Researcher: The target is acylphosphatase from Aerococcus.

Target sequence: MLTSKIQVQGRVQGVGFRFHVTRLANKLQLTGTVKNESDGSVTIQLQANEAQREHFITELQDPKNIPYARIDQLSVTEEKDLPAMHDFHPIY

Starting minibinder: SGLVVDYEQLKGLNPDQREAVVEAYLNIDEREVDRVRNKRQLMRLVRRTARKAIRILEKDKGIKLSKGDKFDIKDVVYALIYLPIERLRQ

This is the structural model for those sequences.
């Protein structure tokens, strides 16, 4: 299953960002994970085709979906075929 | 209080962290939740509740928390508080 690694930088830790990413992914019926990194960034592993991924990224950048977070930079850094995951959940 | 704990949000925390977060969360006065009207008020409640959980862990239990642990606690507290507020707005 096509899986995209998405790196997000900005005010994205301690502001409910992982919670809202999880809600959005579940609303869109997408699987994967979201994790805080020690450098202050967030990594999203998203299982989606290209159209679903672009829709997710567009929705994620809508301030209504991330009411206290601020995305300063977002990039897709890796794509590969991985086994299907069963849900979308945050990693703590 | 009448606040309900969404235990799914706690899965990433260790037992001491879960206990402290739940204690801090359940000590919130429901009237404070009812008074939240905007993002600033929500984050003020989140920060205050997270600070209480951190104080329980560091001062009462003598547990040293990393910077990452504190961000994790704050994000979990956010999730616990956000859901009841969303329900009240419906």
């Amino acid at each position: 299953m096509l899986t995209s690694k998405i790196q997000v930088q900005g005010r994205v830790q301690g502001v409910g960002f992982r919670f809202h990413v999880t809600r959005l992914a579940n609303k869109l019926q997408l699987t994967g994970t979201v994790k805080n990194e020690s450098d202050g960034s967030v990594t999203i592993q998203l299982q989606a085709n290209e159209a679903q991924r672009e829709h997710f990224i567009t929705e994620l950048q809508d301030p209504k979906n991330i009411p206290y977070a601020r995305i300063d930079q977002l990039s897709v850094t890796e794509e590969k075929d991985l086994p299907a995951m069963h849900d979308f959940h945050p990693i703590y | 209080s009448g606040l309900v704990v969404d235990y799914e949000q706690l899965k990433g925390l260790n037992p001491d962290q879960r206990e402290a977060v739940v204690e801090a969360y359940l000590n919130i006065d429901e009237r404070e939740v009812d008074r939240v009207r905007n993002k600033r008020q929500l984050m003020r409640l989140v920060r205050r509740t997270a600070r209480k959980a951190i104080r329980i862990l560091e001062k009462d239990k003598g547990i040293k928390l990393s910077k990452g642990d504190k961000f994790d606690i704050k994000d979990v507290v956010y999730a616990l508080i956000y859901l009841p507020i969303e329900r009240l707005r419906q």

Modeller: Every structure and binding outcome here is a computer prediction, not a measurement.

Researcher: With the starting design as the reference, what does D72→M in the binder's fifth helix do?

Modeller: It is predicted to be strongly deleterious. D72 forms a salt bridge with target R18 and rests against target Y92. Methionine keeps the Y92 contact but has no charge to pair with the arginine, which probably explains the loss.

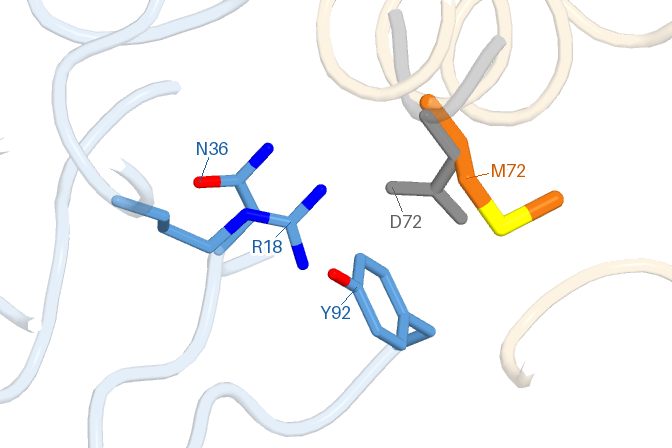
Binder mutation D72→M, with the old side chain in gray, the new one in orange, and target R18, N36 and Y92 in blue. Only one of the repeated predictions is pictured each time, with dashes for its possible hydrogen bonds; the description keeps to bonds found in a majority of the models.

Researcher: What about Y78→W, in the same helix?

Modeller: That is expected to reduce affinity sharply. Y78 lies against target V15, G16, F19 and H20, and hydrogen-bonds to H20. Tryptophan touches the same residues without that bond, suggesting that a larger ring cannot make up for the tyrosine hydroxyl.

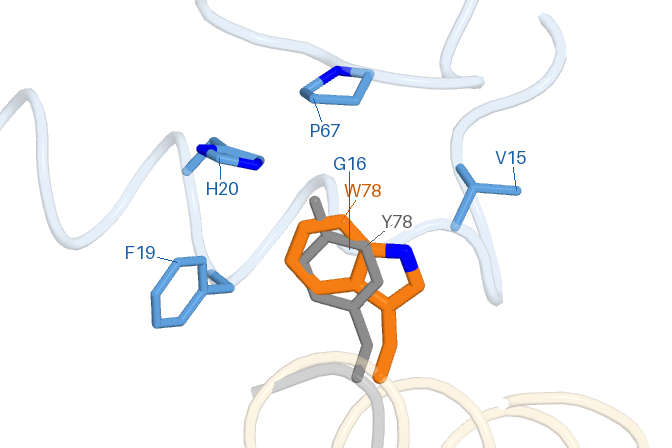
Y78→W beside target V15, G16, F19 and H20.

Researcher: And Y82→K, a turn further along?

Modeller: It is predicted to be highly damaging. Y82 sits against target F19 and H20, whereas the lysine variant cannot be placed reliably on the target. A flexible, charged chain is probably a poor substitute for a ring on this aromatic surface.

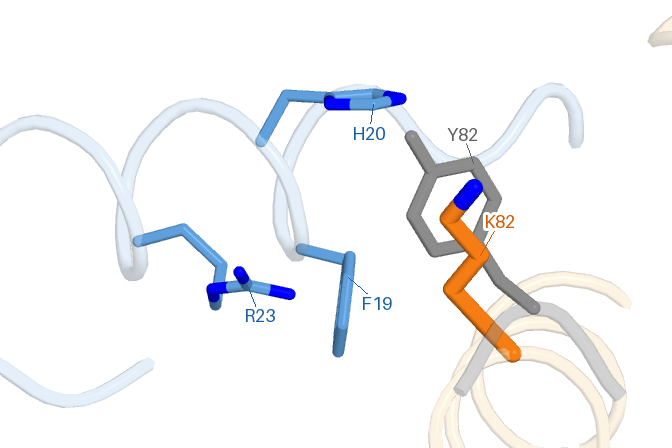
Y82→K with target F19, H20 and R23.

Researcher: How does A79→Y, also in helix 5, fare?

Modeller: The mutation is predicted to destabilize the complex greatly. A79 touches target F19, and tyrosine reaches target R18 and Y92 as well. Extra contacts need not mean a better fit: the ring may crowd a spot where the helix runs close to the target.

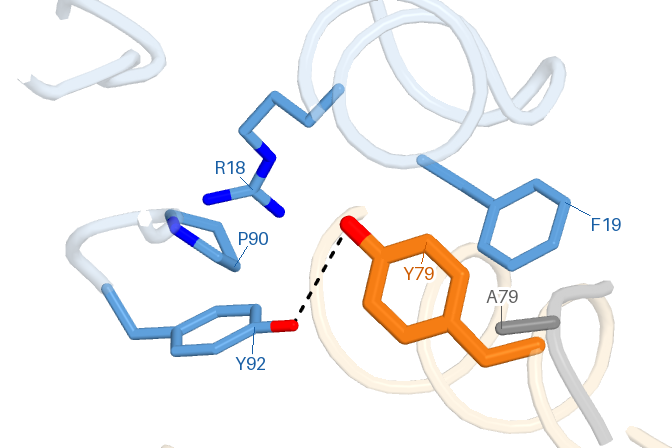
A79→Y among target R18, F19, P90 and Y92.

Researcher: Back at binder position 72, what happens with D72→V?

Modeller: A large drop in affinity is expected. No dependable binding mode emerges, so valine's contacts are unknown. Like methionine, though, it cannot replace the aspartate's salt bridge to target R18.

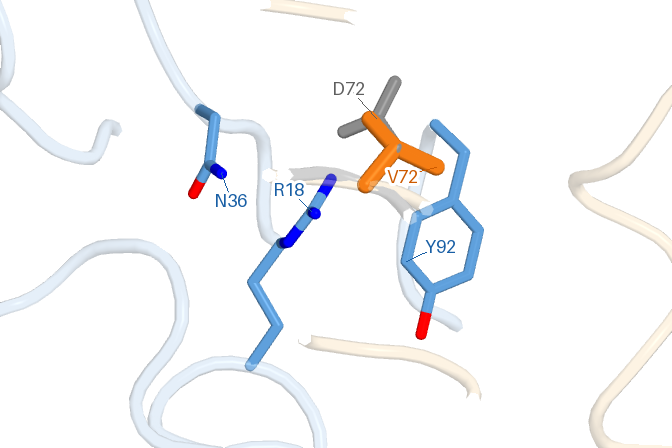
D72→V overlaid on the reference pose, with target R18, N36 and Y92.

Researcher: What does V76→E, one turn on, do?

Modeller: It is predicted to be deleterious. V76 leans on target Y92, and glutamate keeps that contact while adding a hydrogen bond to it. The contacts alone don't explain the decline, though partly burying a charge may cost more than the bond returns.

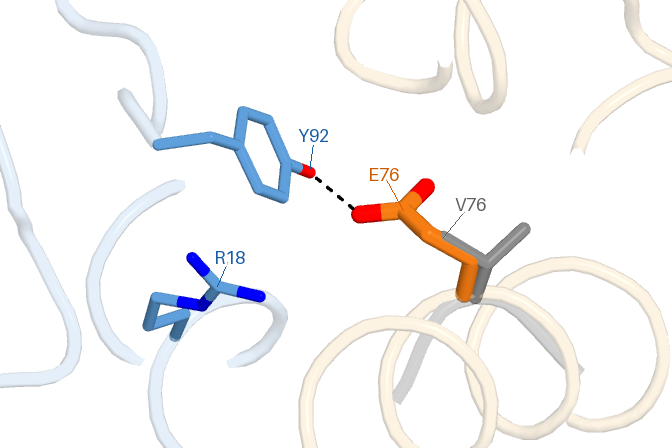
V76→E next to target R18 and Y92.

Researcher: And M43→Q, in the binder's fourth helix?

Modeller: That is predicted to be neutral. Both side chains contact target Y68. Glutamine adds a hydrogen bond to the backbone of target V15, and binder F71 gains contact with target G14. These bring no clear advantage, so the starting design remains the reference.

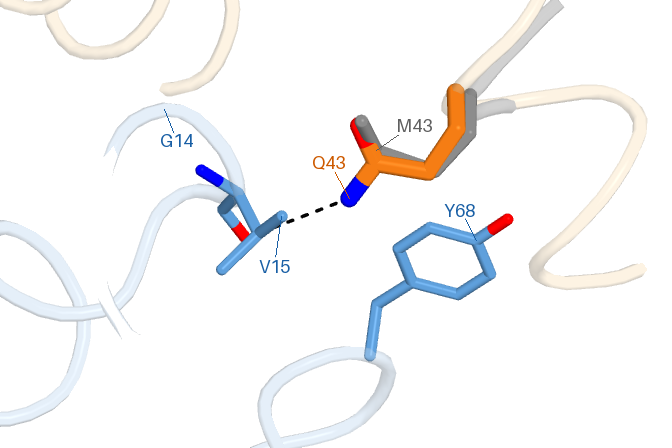
M43→Q near target G14, V15 and Y68.

Researcher: What is the prediction for D75→V, in helix 5?

Modeller: It is predicted to be severely damaging. D75 nestles against target G14, hydrogen-bonds to the backbone of the target loop at G14, V15 and G16, and forms a salt bridge with target R18. Valine's side chain can make none of those polar interactions, and the variant has no trustworthy pose.

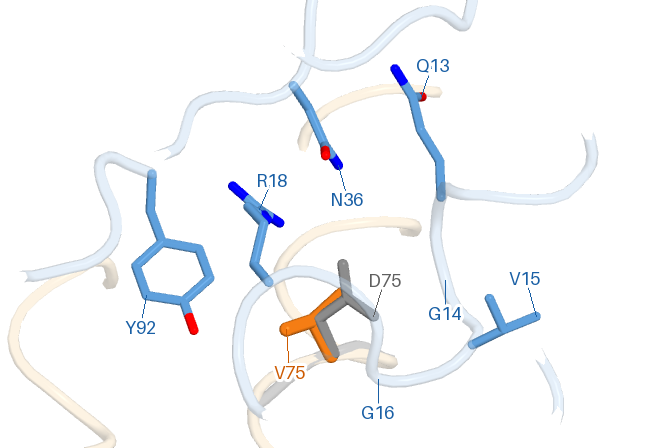
D75→V superimposed on the reference pose, with target G14, V15, G16 and R18.

Researcher: How about D75→N?

Modeller: This too is expected to reduce affinity greatly, and the binder's placement becomes uncertain. Asparagine is about the size of aspartate and can hydrogen-bond, so the result points to the negative charge as what the target loop and R18 need.

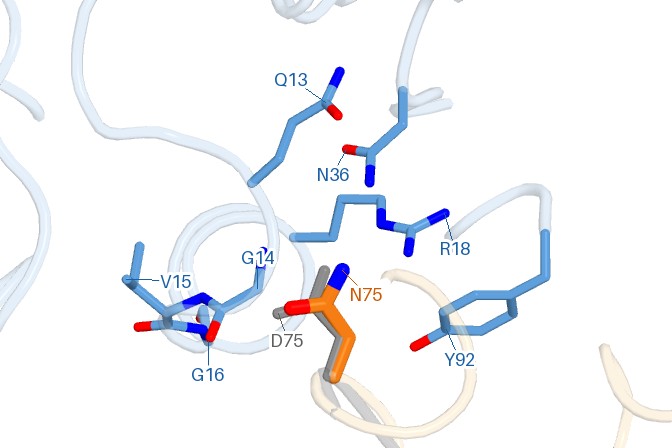
D75→N laid over the reference pose, with target G14, V15, G16 and R18.

Researcher: And D75→S?

Modeller: Serine is predicted to be strongly deleterious, again without a reliable bound arrangement. Its short, neutral side chain presumably cannot engage the target's loop backbone and R18 together as a carboxylate does.

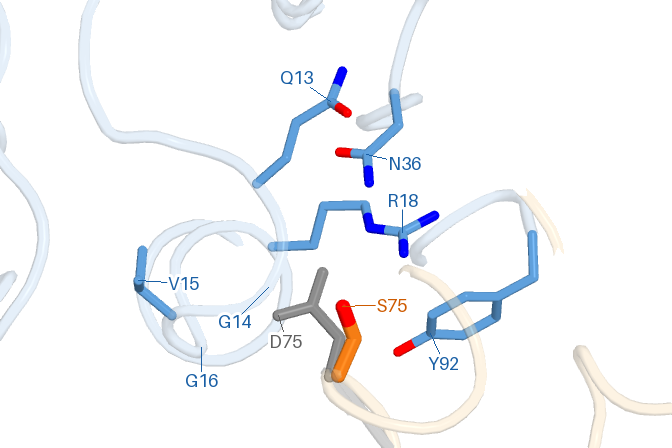
D75→S placed on the reference pose, beside target G14, V15, G16 and R18.

Researcher: What comes of F71→A, earlier in that helix?

Modeller: It is predicted to be beneficial. F71 rests on target Q13, while alanine only grazes target Q13, G14, R18 and N36. No substantial new contact accounts for the gain, but removing the ring may let the helix settle more comfortably against the loop. This variant becomes the reference.

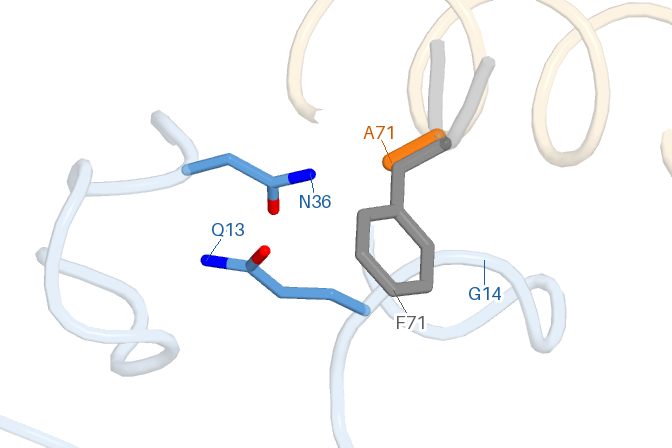
F71→A with target Q13, G14 and N36.

Researcher: On that background, what does L83→F in helix 5 do?

Modeller: It is predicted to destabilize the complex. L83 contacts target F19, and phenylalanine extends to target R23 too. Binder Y82 gains a hydrogen bond to R23 and binder M43 touches target V15, but binder E86 loses its salt bridge with R23. That exchange seems to be unfavorable.

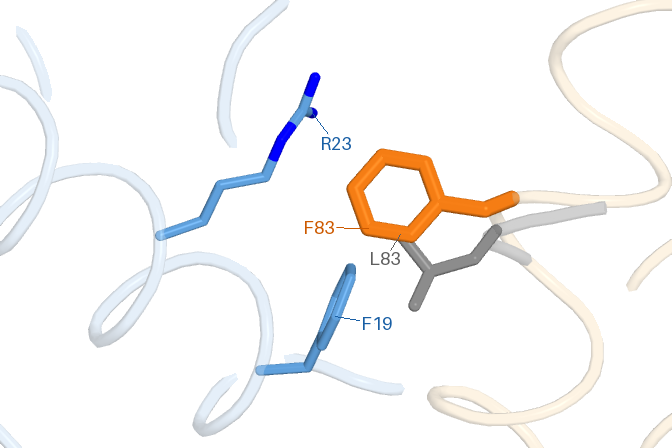
L83→F alongside target F19 and R23.

Researcher: What about D72→I?

Modeller: Isoleucine is predicted to be very damaging. It merely brushes target R18, losing the aspartate's salt bridge and its contact with target Y92, and binder V76 also parts from Y92. Together with methionine and valine, it suggests that hydrophobic bulk cannot stand in for this charge.

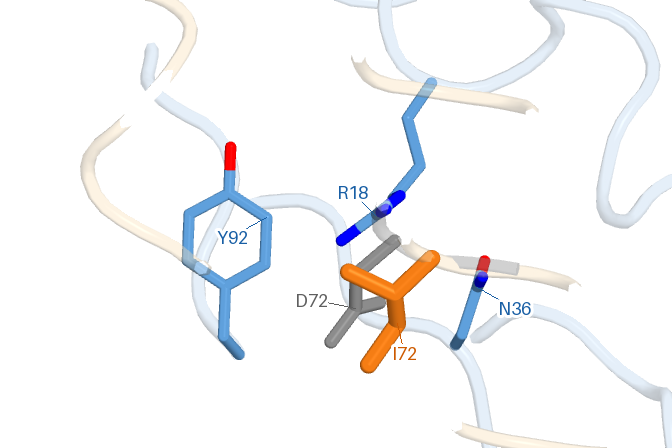
D72→I near target R18, N36 and Y92.

Researcher: How does K39→F, in helix 4, compare with the reference?

Modeller: It is expected to reduce affinity. K39 lies against target P67, whereas phenylalanine meets target V15 and Y68. Binder M43 loses Y68, and binder D75 loses both its packing and its backbone hydrogen bond with target G14. The ring appears to make its contacts at the expense of existing ones.

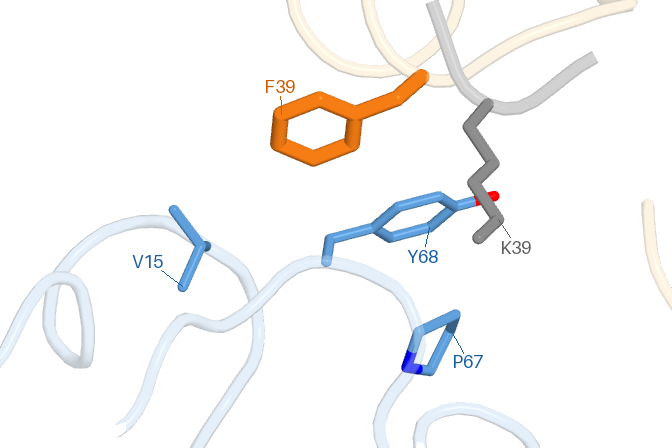
K39→F with target V15, P67 and Y68.

Researcher: And D75→Y, in helix 5?

Modeller: Tyrosine is predicted to destabilize the complex severely, leaving no credible pose. It lacks the charge with which D75 engages the target loop and R18, as do valine, asparagine and serine. Its size may be a further problem.

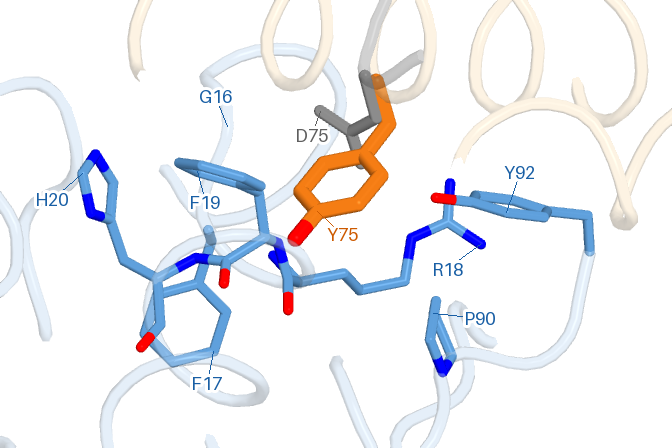
D75→Y mapped onto the reference pose, with target G16, F17, R18, F19 and H20.

Researcher: What does M43→W do in helix 4?

Modeller: It is predicted to be deleterious. Tryptophan keeps methionine's contact with target Y68 and adds target V15, but binder Y78 loses its own contact with V15. Since glutamine is tolerated here, the likely difficulty is a bulky ring competing with Y78 for space.

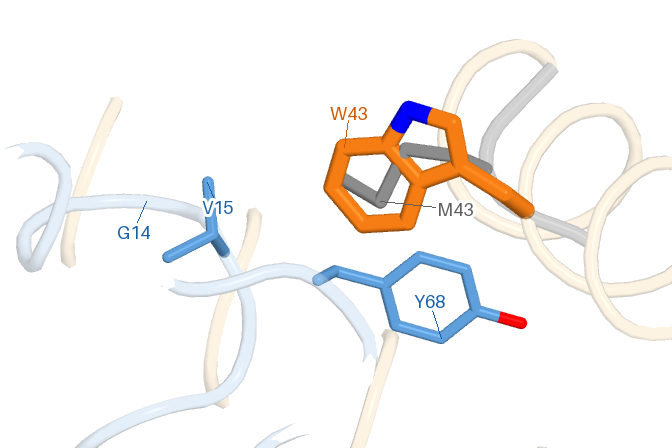
M43→W beside target G14, V15 and Y68.

Researcher: What about P84→E, in helix 5?

Modeller: That is expected to enhance affinity, and the variant becomes the reference. Neither proline nor glutamate has a persistent contact with the target, so contacts offer no explanation. Proline lacks the backbone NH used in helical hydrogen bonding, and replacing it may steady the helix that carries binder Y82, L83 and E86.

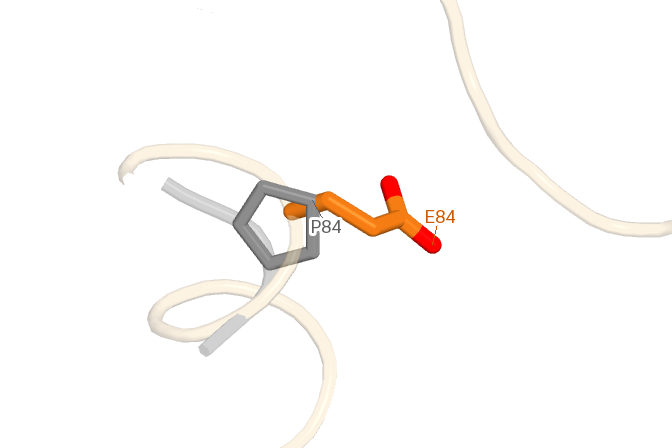
P84→E, with no target residue near enough to be drawn.

Researcher: Which design is best overall?

Modeller: The one carrying F71→A and P84→E. Together they are predicted to be highly advantageous relative to the start, and the interface is modelled with confidence.

Final sequence: SGLVVDYEQLKGLNPDQREAVVEAYLNIDEREVDRVRNKRQLMRLVRRTARKAIRILEKDKGIKLSKGDKADIKDVVYALIYLEIERLRQ

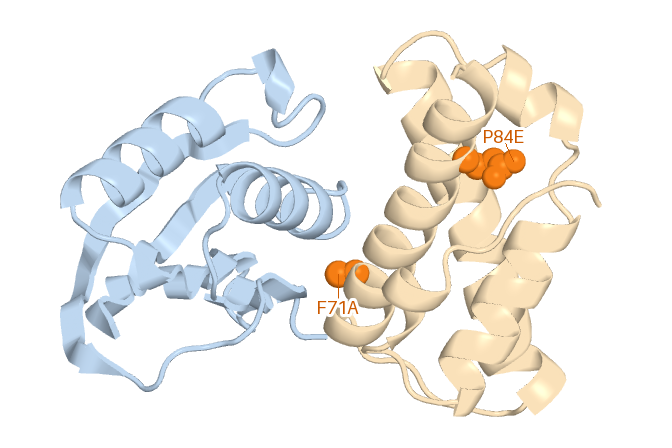
The final complex, with the target in pale blue, the binder in pale orange, and the side chains from F71→A and P84→E as orange spheres.

Researcher: What does this target want from a binder?

Modeller: The predictions favor a helix with an acidic patch beside an aromatic one. Binder D75 engages the backbone of target G14 to G16 and, with binder D72, pairs with target R18. Every uncharged replacement tried at either position is predicted to be very damaging. Binder Y78 and Y82 cover target F19 and H20, with Y78 supplying a hydrogen bond. Around them, modest nonpolar side chains are favored: V76 against target Y92, and A79 and L83 against target F19. In helix 4, lysine is preferred to phenylalanine at 39, and either methionine or glutamine suits 43.

The predictions argue against larger rings at binder positions 39, 43, 79 and 83, even when they add contacts, and against glutamate at 76. They favor leaving the central contacts intact, with a small side chain at 71 and a helix-compatible glutamate in place of proline at 84.